# Antibody Fv design against a STAS domain-containing protein

Target, a STAS domain-containing protein from unclassified Candidatus Riflebacteria: MSGNINYKFTDKVFIAEIAGYAELTLMEGLVEKFFEKLDEDFTDFVFNFARMTLINSSALGKLLEIISEGMGRDGVKILFCSIPATSKLGMASLGILDYVEEFASVEEALLRLKSA

Starting antibody Fv: VH: QVQLLESGGKLVKPGGSLRLSCAASGFTINDYIMIWIRQAPGKGLEWISYILKNSNSAIYADSLMGRFTISRDNAKNSLYLQMNSLRTEDTAVYYCARPSPRELRDGIKYNVIDHWGQGTLVTVSS VL: DIVMTQSPLSLPVTPGEPASISCRSSQSLRFYEGLSVLEWYLQKPGQSPQLLIYLNSNRFSGVPDRFSGSGSGTDFTLKISRVEAEDAGVYYCMQSLFAPVTFGGGTKVEIK

Predicted starting complex, target first:
Amino acid sequence: MSGNINYKFTDKVFIAEIAGYAELTLMEGLVEKFFEKLDEDFTDFVFNFARMTLINSSALGKLLEIISEGMGRDGVKILFCSIPATSKLGMASLGILDYVEEFASVEEALLRLKSA
Amino acid sequence: QVQLLESGGKLVKPGGSLRLSCAASGFTINDYIMIWIRQAPGKGLEWISYILKNSNSAIYADSLMGRFTISRDNAKNSLYLQMNSLRTEDTAVYYCARPSPRELRDGIKYNVIDHWGQGTLVTVSS
Amino acid sequence: DIVMTQSPLSLPVTPGEPASISCRSSQSLRFYEGLSVLEWYLQKPGQSPQLLIYLNSNRFSGVPDRFSGSGSGTDFTLKISRVEAEDAGVYYCMQSLFAPVTFGGGTKVEIK
Repeated sequence: MSGNINYKFTDKVFIAEIAGYAELTLMEGLVEKFFEKLDEDFTDFVFNFARMTLINSSALGKLLEIISEGMGRDGVKILFCSIPATSKLGMASLGILDYVEEFASVEEALLRLKSA
Repeated sequence: QVQLLESGGKLVKPGGSLRLSCAASGFTINDYIMIWIRQAPGKGLEWISYILKNSNSAIYADSLMGRFTISRDNAKNSLYLQMNSLRTEDTAVYYCARPSPRELRDGIKYNVIDHWGQGTLVTVSS
Repeated sequence: DIVMTQSPLSLPVTPGEPASISCRSSQSLRFYEGLSVLEWYLQKPGQSPQLLIYLNSNRFSGVPDRFSGSGSGTDFTLKISRVEAEDAGVYYCMQSLFAPVTFGGGTKVEIK
């Protein structure tokens, strides 16, 4: 099964919905888009995993790359939504969850951004 | 110094229940992922569950979900494993464990399981 | 589930000789810049497990340099360049990227 990412860039909020199989090629595209918007001074980044069915180790490494770059920029917020239980252990083991805010849904993440 | 001290292991009849405790010292238990792992006599290591830091979110081995519950009590700085509907194949030494972050690259830390308690023996037998 | 397959199951060794333990994973554990998420543990008789190697090739603090980890992706090897009596015990590989966390079946190293 292939994967895809749907992007929405509304009100200076980066929203990426990762769907299907997250593997190296797909996630390289996510990294490129993230860096592009980071250079356009976006500071609010939402990654929605609600439709992701599987993630491999290389894709987890690309998420780590995103976290590392976001930590280097003042004011950047990275929010993860709807992480599947099967993927949450790997994110926790790699320390990814220490650097993001986690939400049950994208709607909750967007509400959190508005209350800032 | 980090120390983990399991207790509560004993002989229990099949179908019974038992709660294991793990007293943590040298760190605040809520700030860390905590882990239960077991080892049947003469057998290998088997993961039971993770509980995530700053939350009650837990991940279980599939075959154990519904019978075992991991929890922590921050006031007592202790981790628990509630075991219900015990079976003879649950006979094992039960370890609690904690990862420590290790520098992977600037500001990012990998969680590696490096602290283990001494274990507590649970025997399920008629 | 990620299956971790160790060989051999039992490894009798004369002191001073090398030992080599194989671990294979059913999926790639490579994640970042050539690193693979793979740990090695030693359980000495009557003791709880102790960490030897993390991220495939990094020796944990206090682990002698006769221990080394190598391999990548799905095939990993723990080597002991010259086995000492204190190295006796059961060696386990482990992955923690994917639930459930899984261990190899263990390799019992015995000193002859």

The site was mostly helical. One stretch, Ser57 to Met71, faced CDR-L1, CDR-L3 and CDR-H3. Another, Lys88 to Leu94, lay against both chains, with Asp98 and Tyr99 nearby.

H: and L: mark the binder's heavy and light chains, and unprefixed residues belong to the target. Numbering is sequential along each chain. The parent is the best design so far. All structures and binding effects were computed rather than measured, and may be mistaken.

## 1. H:K109R and L:S96T

With H:K109R and L:S96T, the binder was predicted to bind about as well as before. In CDR-H3, arginine only brushed Leu94, Gly95 and Tyr99, as lysine had. In CDR-L3, threonine kept serine's hydrogen bond to Ser93, made through the binder's backbone. Framework residue H:Trp47 lost contact with Leu89. The starting design remained the parent.

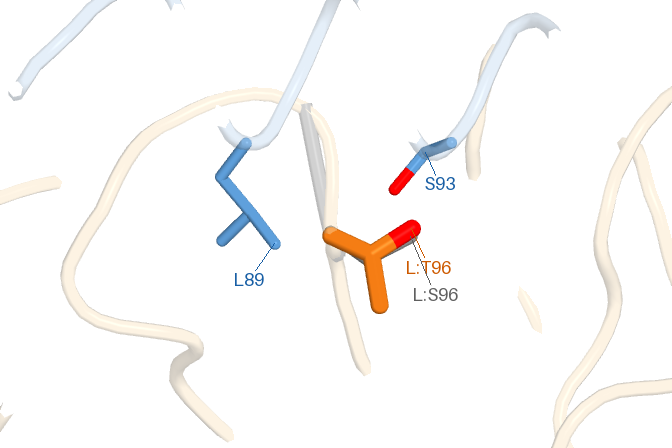
L:S96T near Leu89 and Ser93, with the old side chain gray, the new one orange and target residues blue. The close-ups each come from a single predicted structure, whose polar contacts are dashed; some don't hold up in repeat predictions, and the text doesn't count them.

## 2. L:A99V

The computed estimate was that L:A99V weakened binding. In CDR-L3, alanine had packed against Leu89. Valine also reached Thr86, while H:Trp47 lost Leu89. The branched side chain may have crowded this spot, although the contacts did not establish a cause. The change was dropped.

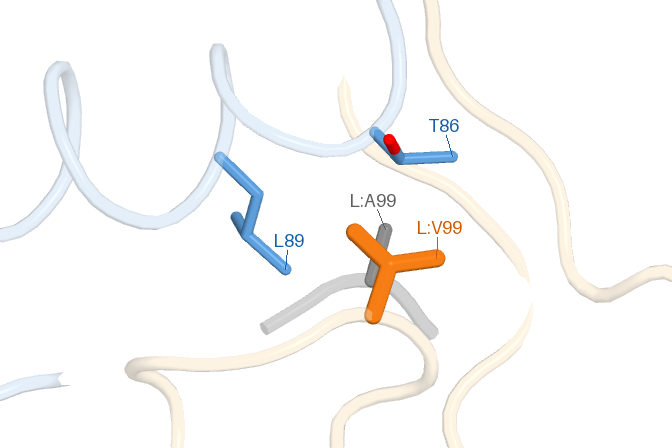
L:A99V beside Thr86 and Leu89.

## 3. L:S96M

For L:S96M, the model expected binding to hold. Methionine kept the backbone bond to Ser93 and added packing on Leu89, and H:Tyr50 gained a hydrogen bond to the Leu89 backbone. However, H:Trp47 lost Leu89, and H:Ile59 lost Lys88 and Leu89. Gains and losses may have cancelled, and the parent stayed.

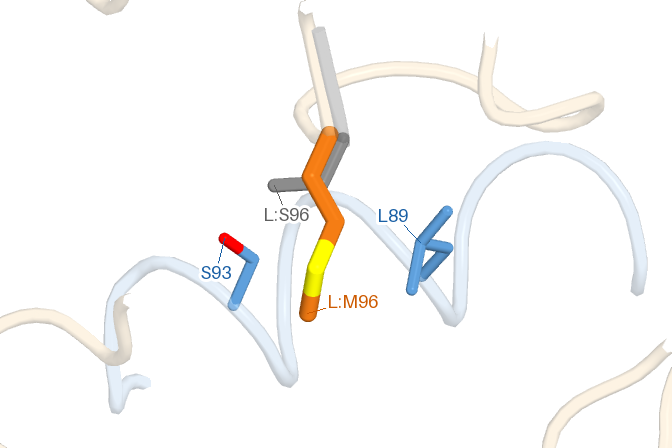
L:S96M beside Leu89 and Ser93.

## 4. H:L52Y

Once H:L52Y was made, the predicted interaction was strengthened. In CDR-H2, leucine had packed only on Lys88. Tyrosine covered Lys88, Leu89 and Ala92 and hydrogen-bonded to the Leu89 backbone. A broad ring with a polar tip probably suited this helix face, outweighing H:Ile59's lost packing on Lys88 and Leu89. This design became the parent.

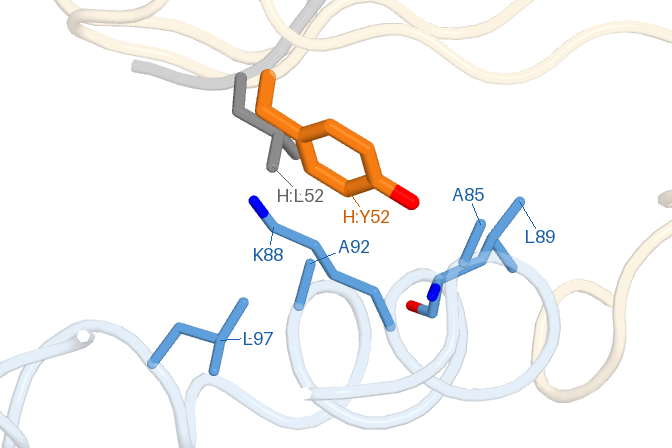
H:L52Y with Ala85, Lys88, Leu89, Ala92 and Leu97.

## 5. H:N111Y and L:F31Y

Modeling suggested that, upon H:N111Y and L:F31Y, the binder lost affinity. In CDR-H3, tyrosine gave up asparagine's hydrogen bond to the Ala92 backbone, while reaching Gly95 and bonding to Asp98. In CDR-L1, the new tyrosine traded Ser57 for Leu60 and kept Gly61, Leu64 and Leu94. Elsewhere, H:Ile33 lost Ala92 and H:Tyr52 lost its packing on Leu89. Either change could have been responsible, and neither was kept.

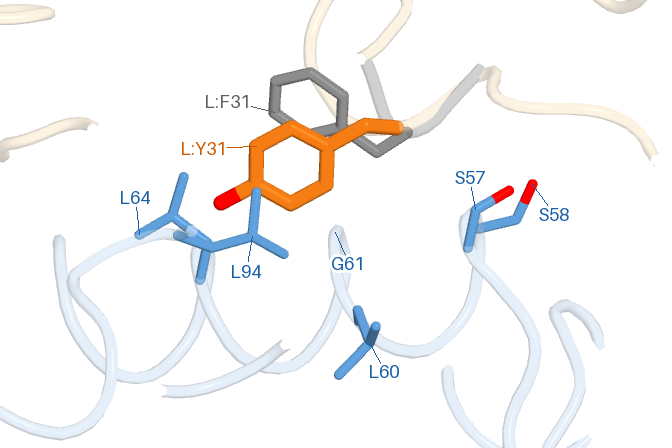
L:F31Y among Ser57, Ser58, Leu60, Gly61, Leu64 and Leu94.

## 6. H:I33L, H:S57G and H:K109W

With H:I33L, H:S57G and H:K109W, predicted affinity fell. In CDR-H1, leucine only grazed Ala92, where isoleucine had packed. In CDR-H2, glycine lost serine's faint contact with Lys88. Tryptophan packed on Tyr99, but neighboring H:Ile108 lost Met71 and H:Leu104 lost Leu64. The new aromatic contact apparently did not offset the looser packing, and all three changes were dropped.

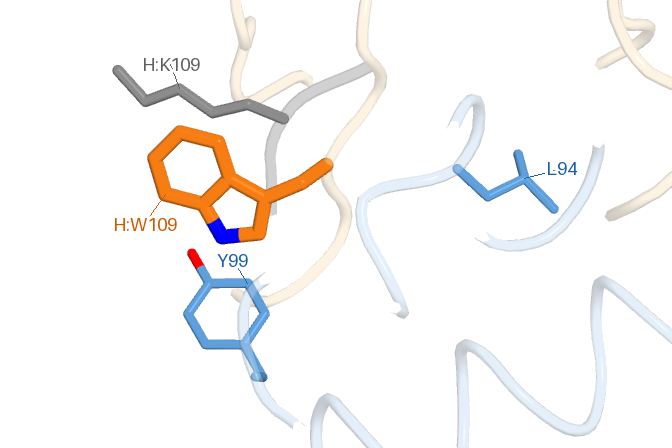
H:K109W near Leu94 and Tyr99.

## 7. H:Y52N, H:I59Y and L:L29F

As for H:Y52N, H:I59Y and L:L29F, the binder ended up binding far worse in the model. Asparagine lost tyrosine's packing and hydrogen bond, retaining only a trace of contact with Lys88. H:Tyr59, in CDR-H2, packed on Ala85, which isoleucine had only skimmed. L:Phe29, in CDR-L1, remained as marginal at Ser57 as leucine. Losing the ring at H:52 was a plausible cause, though not isolated here. The parent stayed.

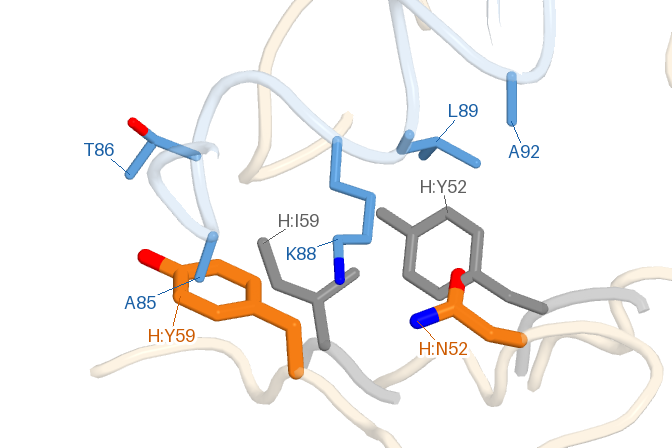
H:Y52N and H:I59Y along Ala85, Thr86, Lys88, Leu89 and Ala92.

## 8. H:I33Y and L:L97H

The prediction was that H:I33Y and L:L97H greatly weakened binding. Tyrosine kept the packing on Ala92 and added a hydrogen bond to Asp98. In CDR-L3, leucine had packed on Ser57, Leu60 and Leu94 and formed a backbone-to-backbone bond with Gly90. Histidine kept only Leu94 and gained a bond to Ser93. A polar ring may have fitted poorly among the target's leucines, but the changes were not separated. Both were discarded.

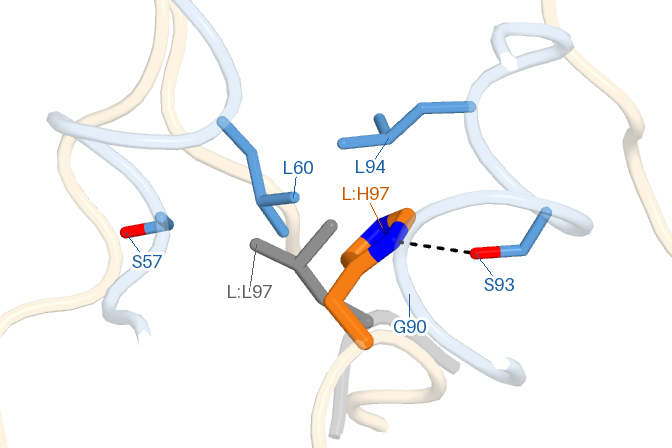
L:L97H among Ser57, Leu60, Gly90, Ser93 and Leu94.

## 9. H:I59T and H:N111L

For H:I59T and H:N111L, the model expected binding to fall. Threonine, like isoleucine, hardly met the target. Leucine kept the Ser93 contacts but had no amide to replace asparagine's bond to the Ala92 backbone. H:Ile33 again lost Ala92, and H:Ile108 lost Tyr99. These losses may have outweighed new CDR-L3 contacts with Ile55, Leu60 and Thr86. The parent stayed.

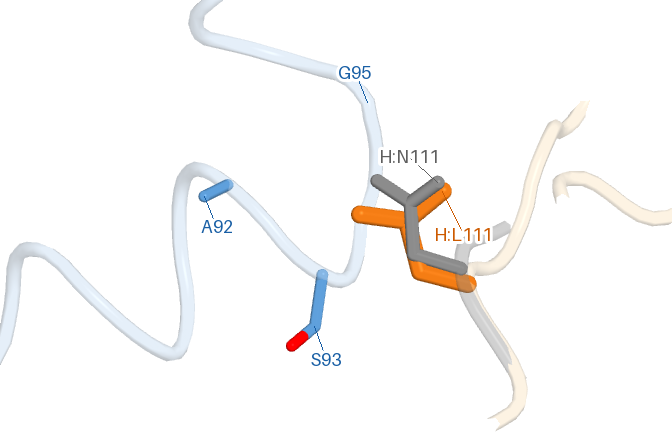
H:N111L near Ala92, Ser93 and Gly95.

## 10. H:K53R and L:F31W

Once H:K53R and L:F31W were made, the predicted interaction was severely undermined. In the parent, H:Lys53 of CDR-H2 formed a salt bridge with Asp98, and L:Phe31 packed on Ser57, Gly61, Leu64 and Leu94. The new complex could not be modeled reliably, so its contacts offered no explanation. Tryptophan may have been too bulky, but arginine could not be excluded as the cause. Neither was kept.

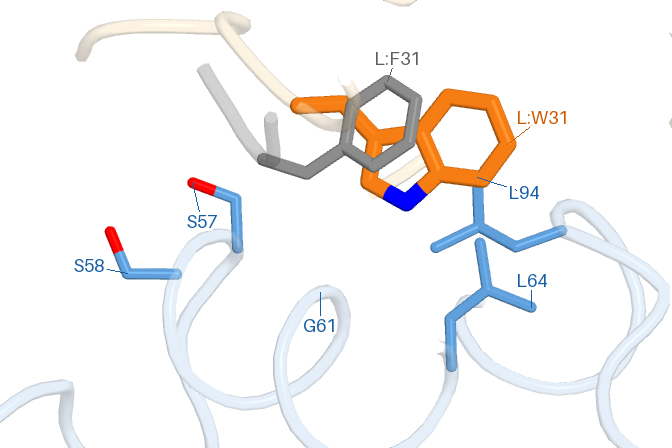
L:F31W with Ser57, Ser58, Gly61, Leu64 and Leu94.

## 11. H:S57R and H:N111L

Modeling suggested that, upon H:S57R and H:N111L, the binder lost a great deal of affinity. Where serine had grazed Lys88, arginine formed a salt bridge with Glu102 but brought its positive charge close to that lysine. Leucine again lacked the bond to Ala92, and H:Tyr52 lost its bond to Leu89. Charge repulsion may have compounded the missing hydrogen bonds. The parent stayed.

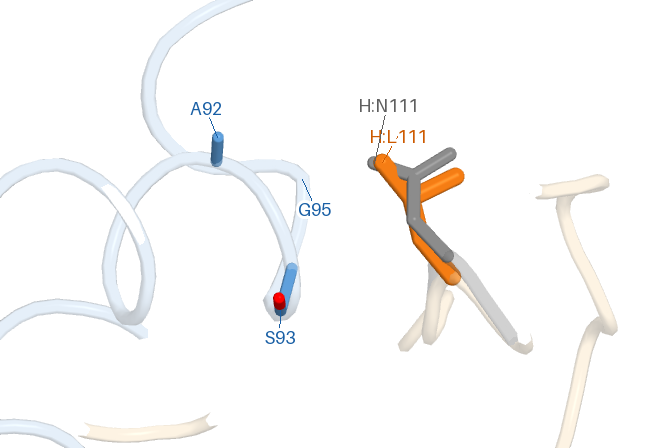
H:N111L beside Ala92, Ser93 and Gly95.

## 12. H:Y110I and L:V101I

With H:Y110I and L:V101I, predicted affinity rose. In CDR-H3, isoleucine kept tyrosine's packing on Leu94 but not on Ser93. In CDR-L3, isoleucine packed on Leu89, as valine had. H:Tyr50 gained Ala92 and the H:Lys109 backbone bonded to Tyr99, while H:Leu104 lost Leu64. Aliphatic side chains may have fitted the two target leucines more snugly, though neither change could be credited alone. Both entered the new parent.

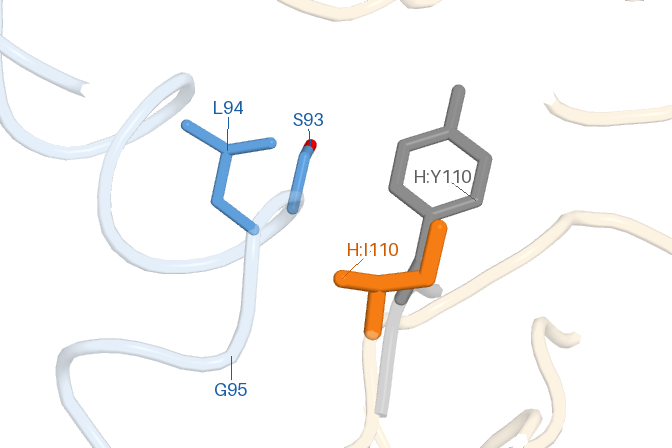
H:Y110I near Ser93, Leu94 and Gly95.

## 13. H:Y52L

As for H:Y52L, the binder was predicted to end up binding worse. The restored leucine only brushed Ala92 and the target's Leu97, losing tyrosine's packing and its bond to Leu89. H:Ile59 regained Lys88 and Leu89, apparently too little to compensate. This mirrored design 4 in a different background, and tyrosine was retained.

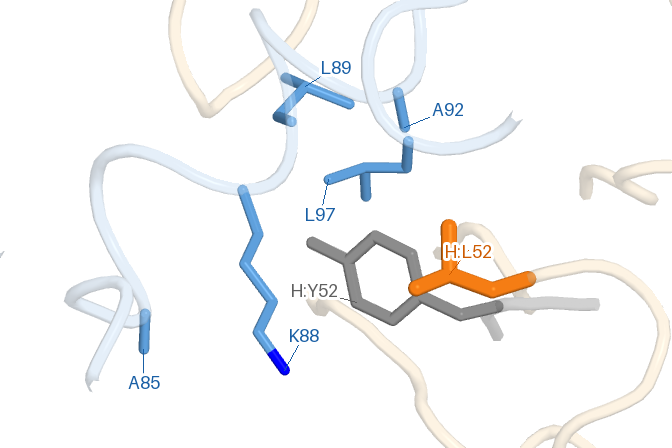
H:Y52L with Ala85, Lys88, Leu89, Ala92 and Leu97.

## 14. L:R30E, L:V37K and L:S96A

The computed estimate was that L:R30E, L:V37K and L:S96A strengthened binding. Glutamate in CDR-L1 and alanine in CDR-L3 kept the backbone bonds to Ser57 and Ser93, respectively. Also in CDR-L1, lysine packed on Ser93 and Leu94, whereas valine had scarcely reached Leu94. H:Ile33 and H:Tyr50 lost Ala92, and H:Tyr50 lost a bond to Ser93. Lysine's longer hydrocarbon stem may have helped, but its effect was not isolated. All three changes were kept.

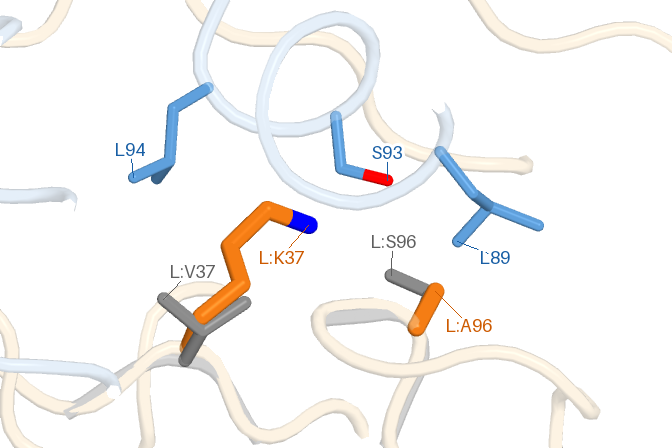
L:S96A and L:V37K near Leu89, Ser93 and Leu94.

## The resulting design

Design 14 was the best overall, carrying H:L52Y, H:Y110I, L:R30E, L:V37K, L:S96A and L:V101I. It was predicted to bind far better than the starting Fv, with a confidently modeled interface.

Final sequence: VH: QVQLLESGGKLVKPGGSLRLSCAASGFTINDYIMIWIRQAPGKGLEWISYIYKNSNSAIYADSLMGRFTISRDNAKNSLYLQMNSLRTEDTAVYYCARPSPRELRDGIKINVIDHWGQGTLVTVSS VL: DIVMTQSPLSLPVTPGEPASISCRSSQSLEFYEGLSKLEWYLQKPGQSPQLLIYLNSNRFSGVPDRFSGSGSGTDFTLKISRVEAEDAGVYYCMQALFAPITFGGGTKVEIK

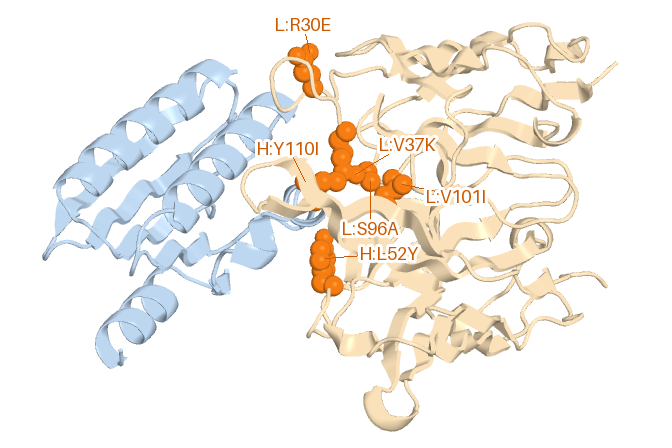
The whole final complex, with the target pale blue, the binder pale orange and side chains differing from the start as orange spheres.

## What the target wants

The predictions favored hydrophobic cover for Leu89, Leu94 and Leu64, supported by hydrogen bonds to the target's backbone. The clearest preference was tyrosine at H:52, which supplied both. H:Tyr50, L:Ala99 and L:Ile101 also covered Leu89, while H:Ile110, L:Phe31, L:Leu97 and the long L:Lys37 met Leu94. H:Ile108 spanned Leu64, Ser68, Met71 and Tyr99.

Among polar contacts, the favored designs kept H:Lys53 paired with Asp98 and H:Asn111 bonded to the Ala92 backbone. L:96 bonded through its own backbone and accepted serine, threonine, methionine or alanine.

The predictions argued against leucine at H:52 and valine at L:99. With less certainty, because the changes came in groups, they also disfavored replacing H:Asn111 or H:Ile33, enlarging L:Phe31, putting histidine at L:97, and placing a positive charge beside Lys88.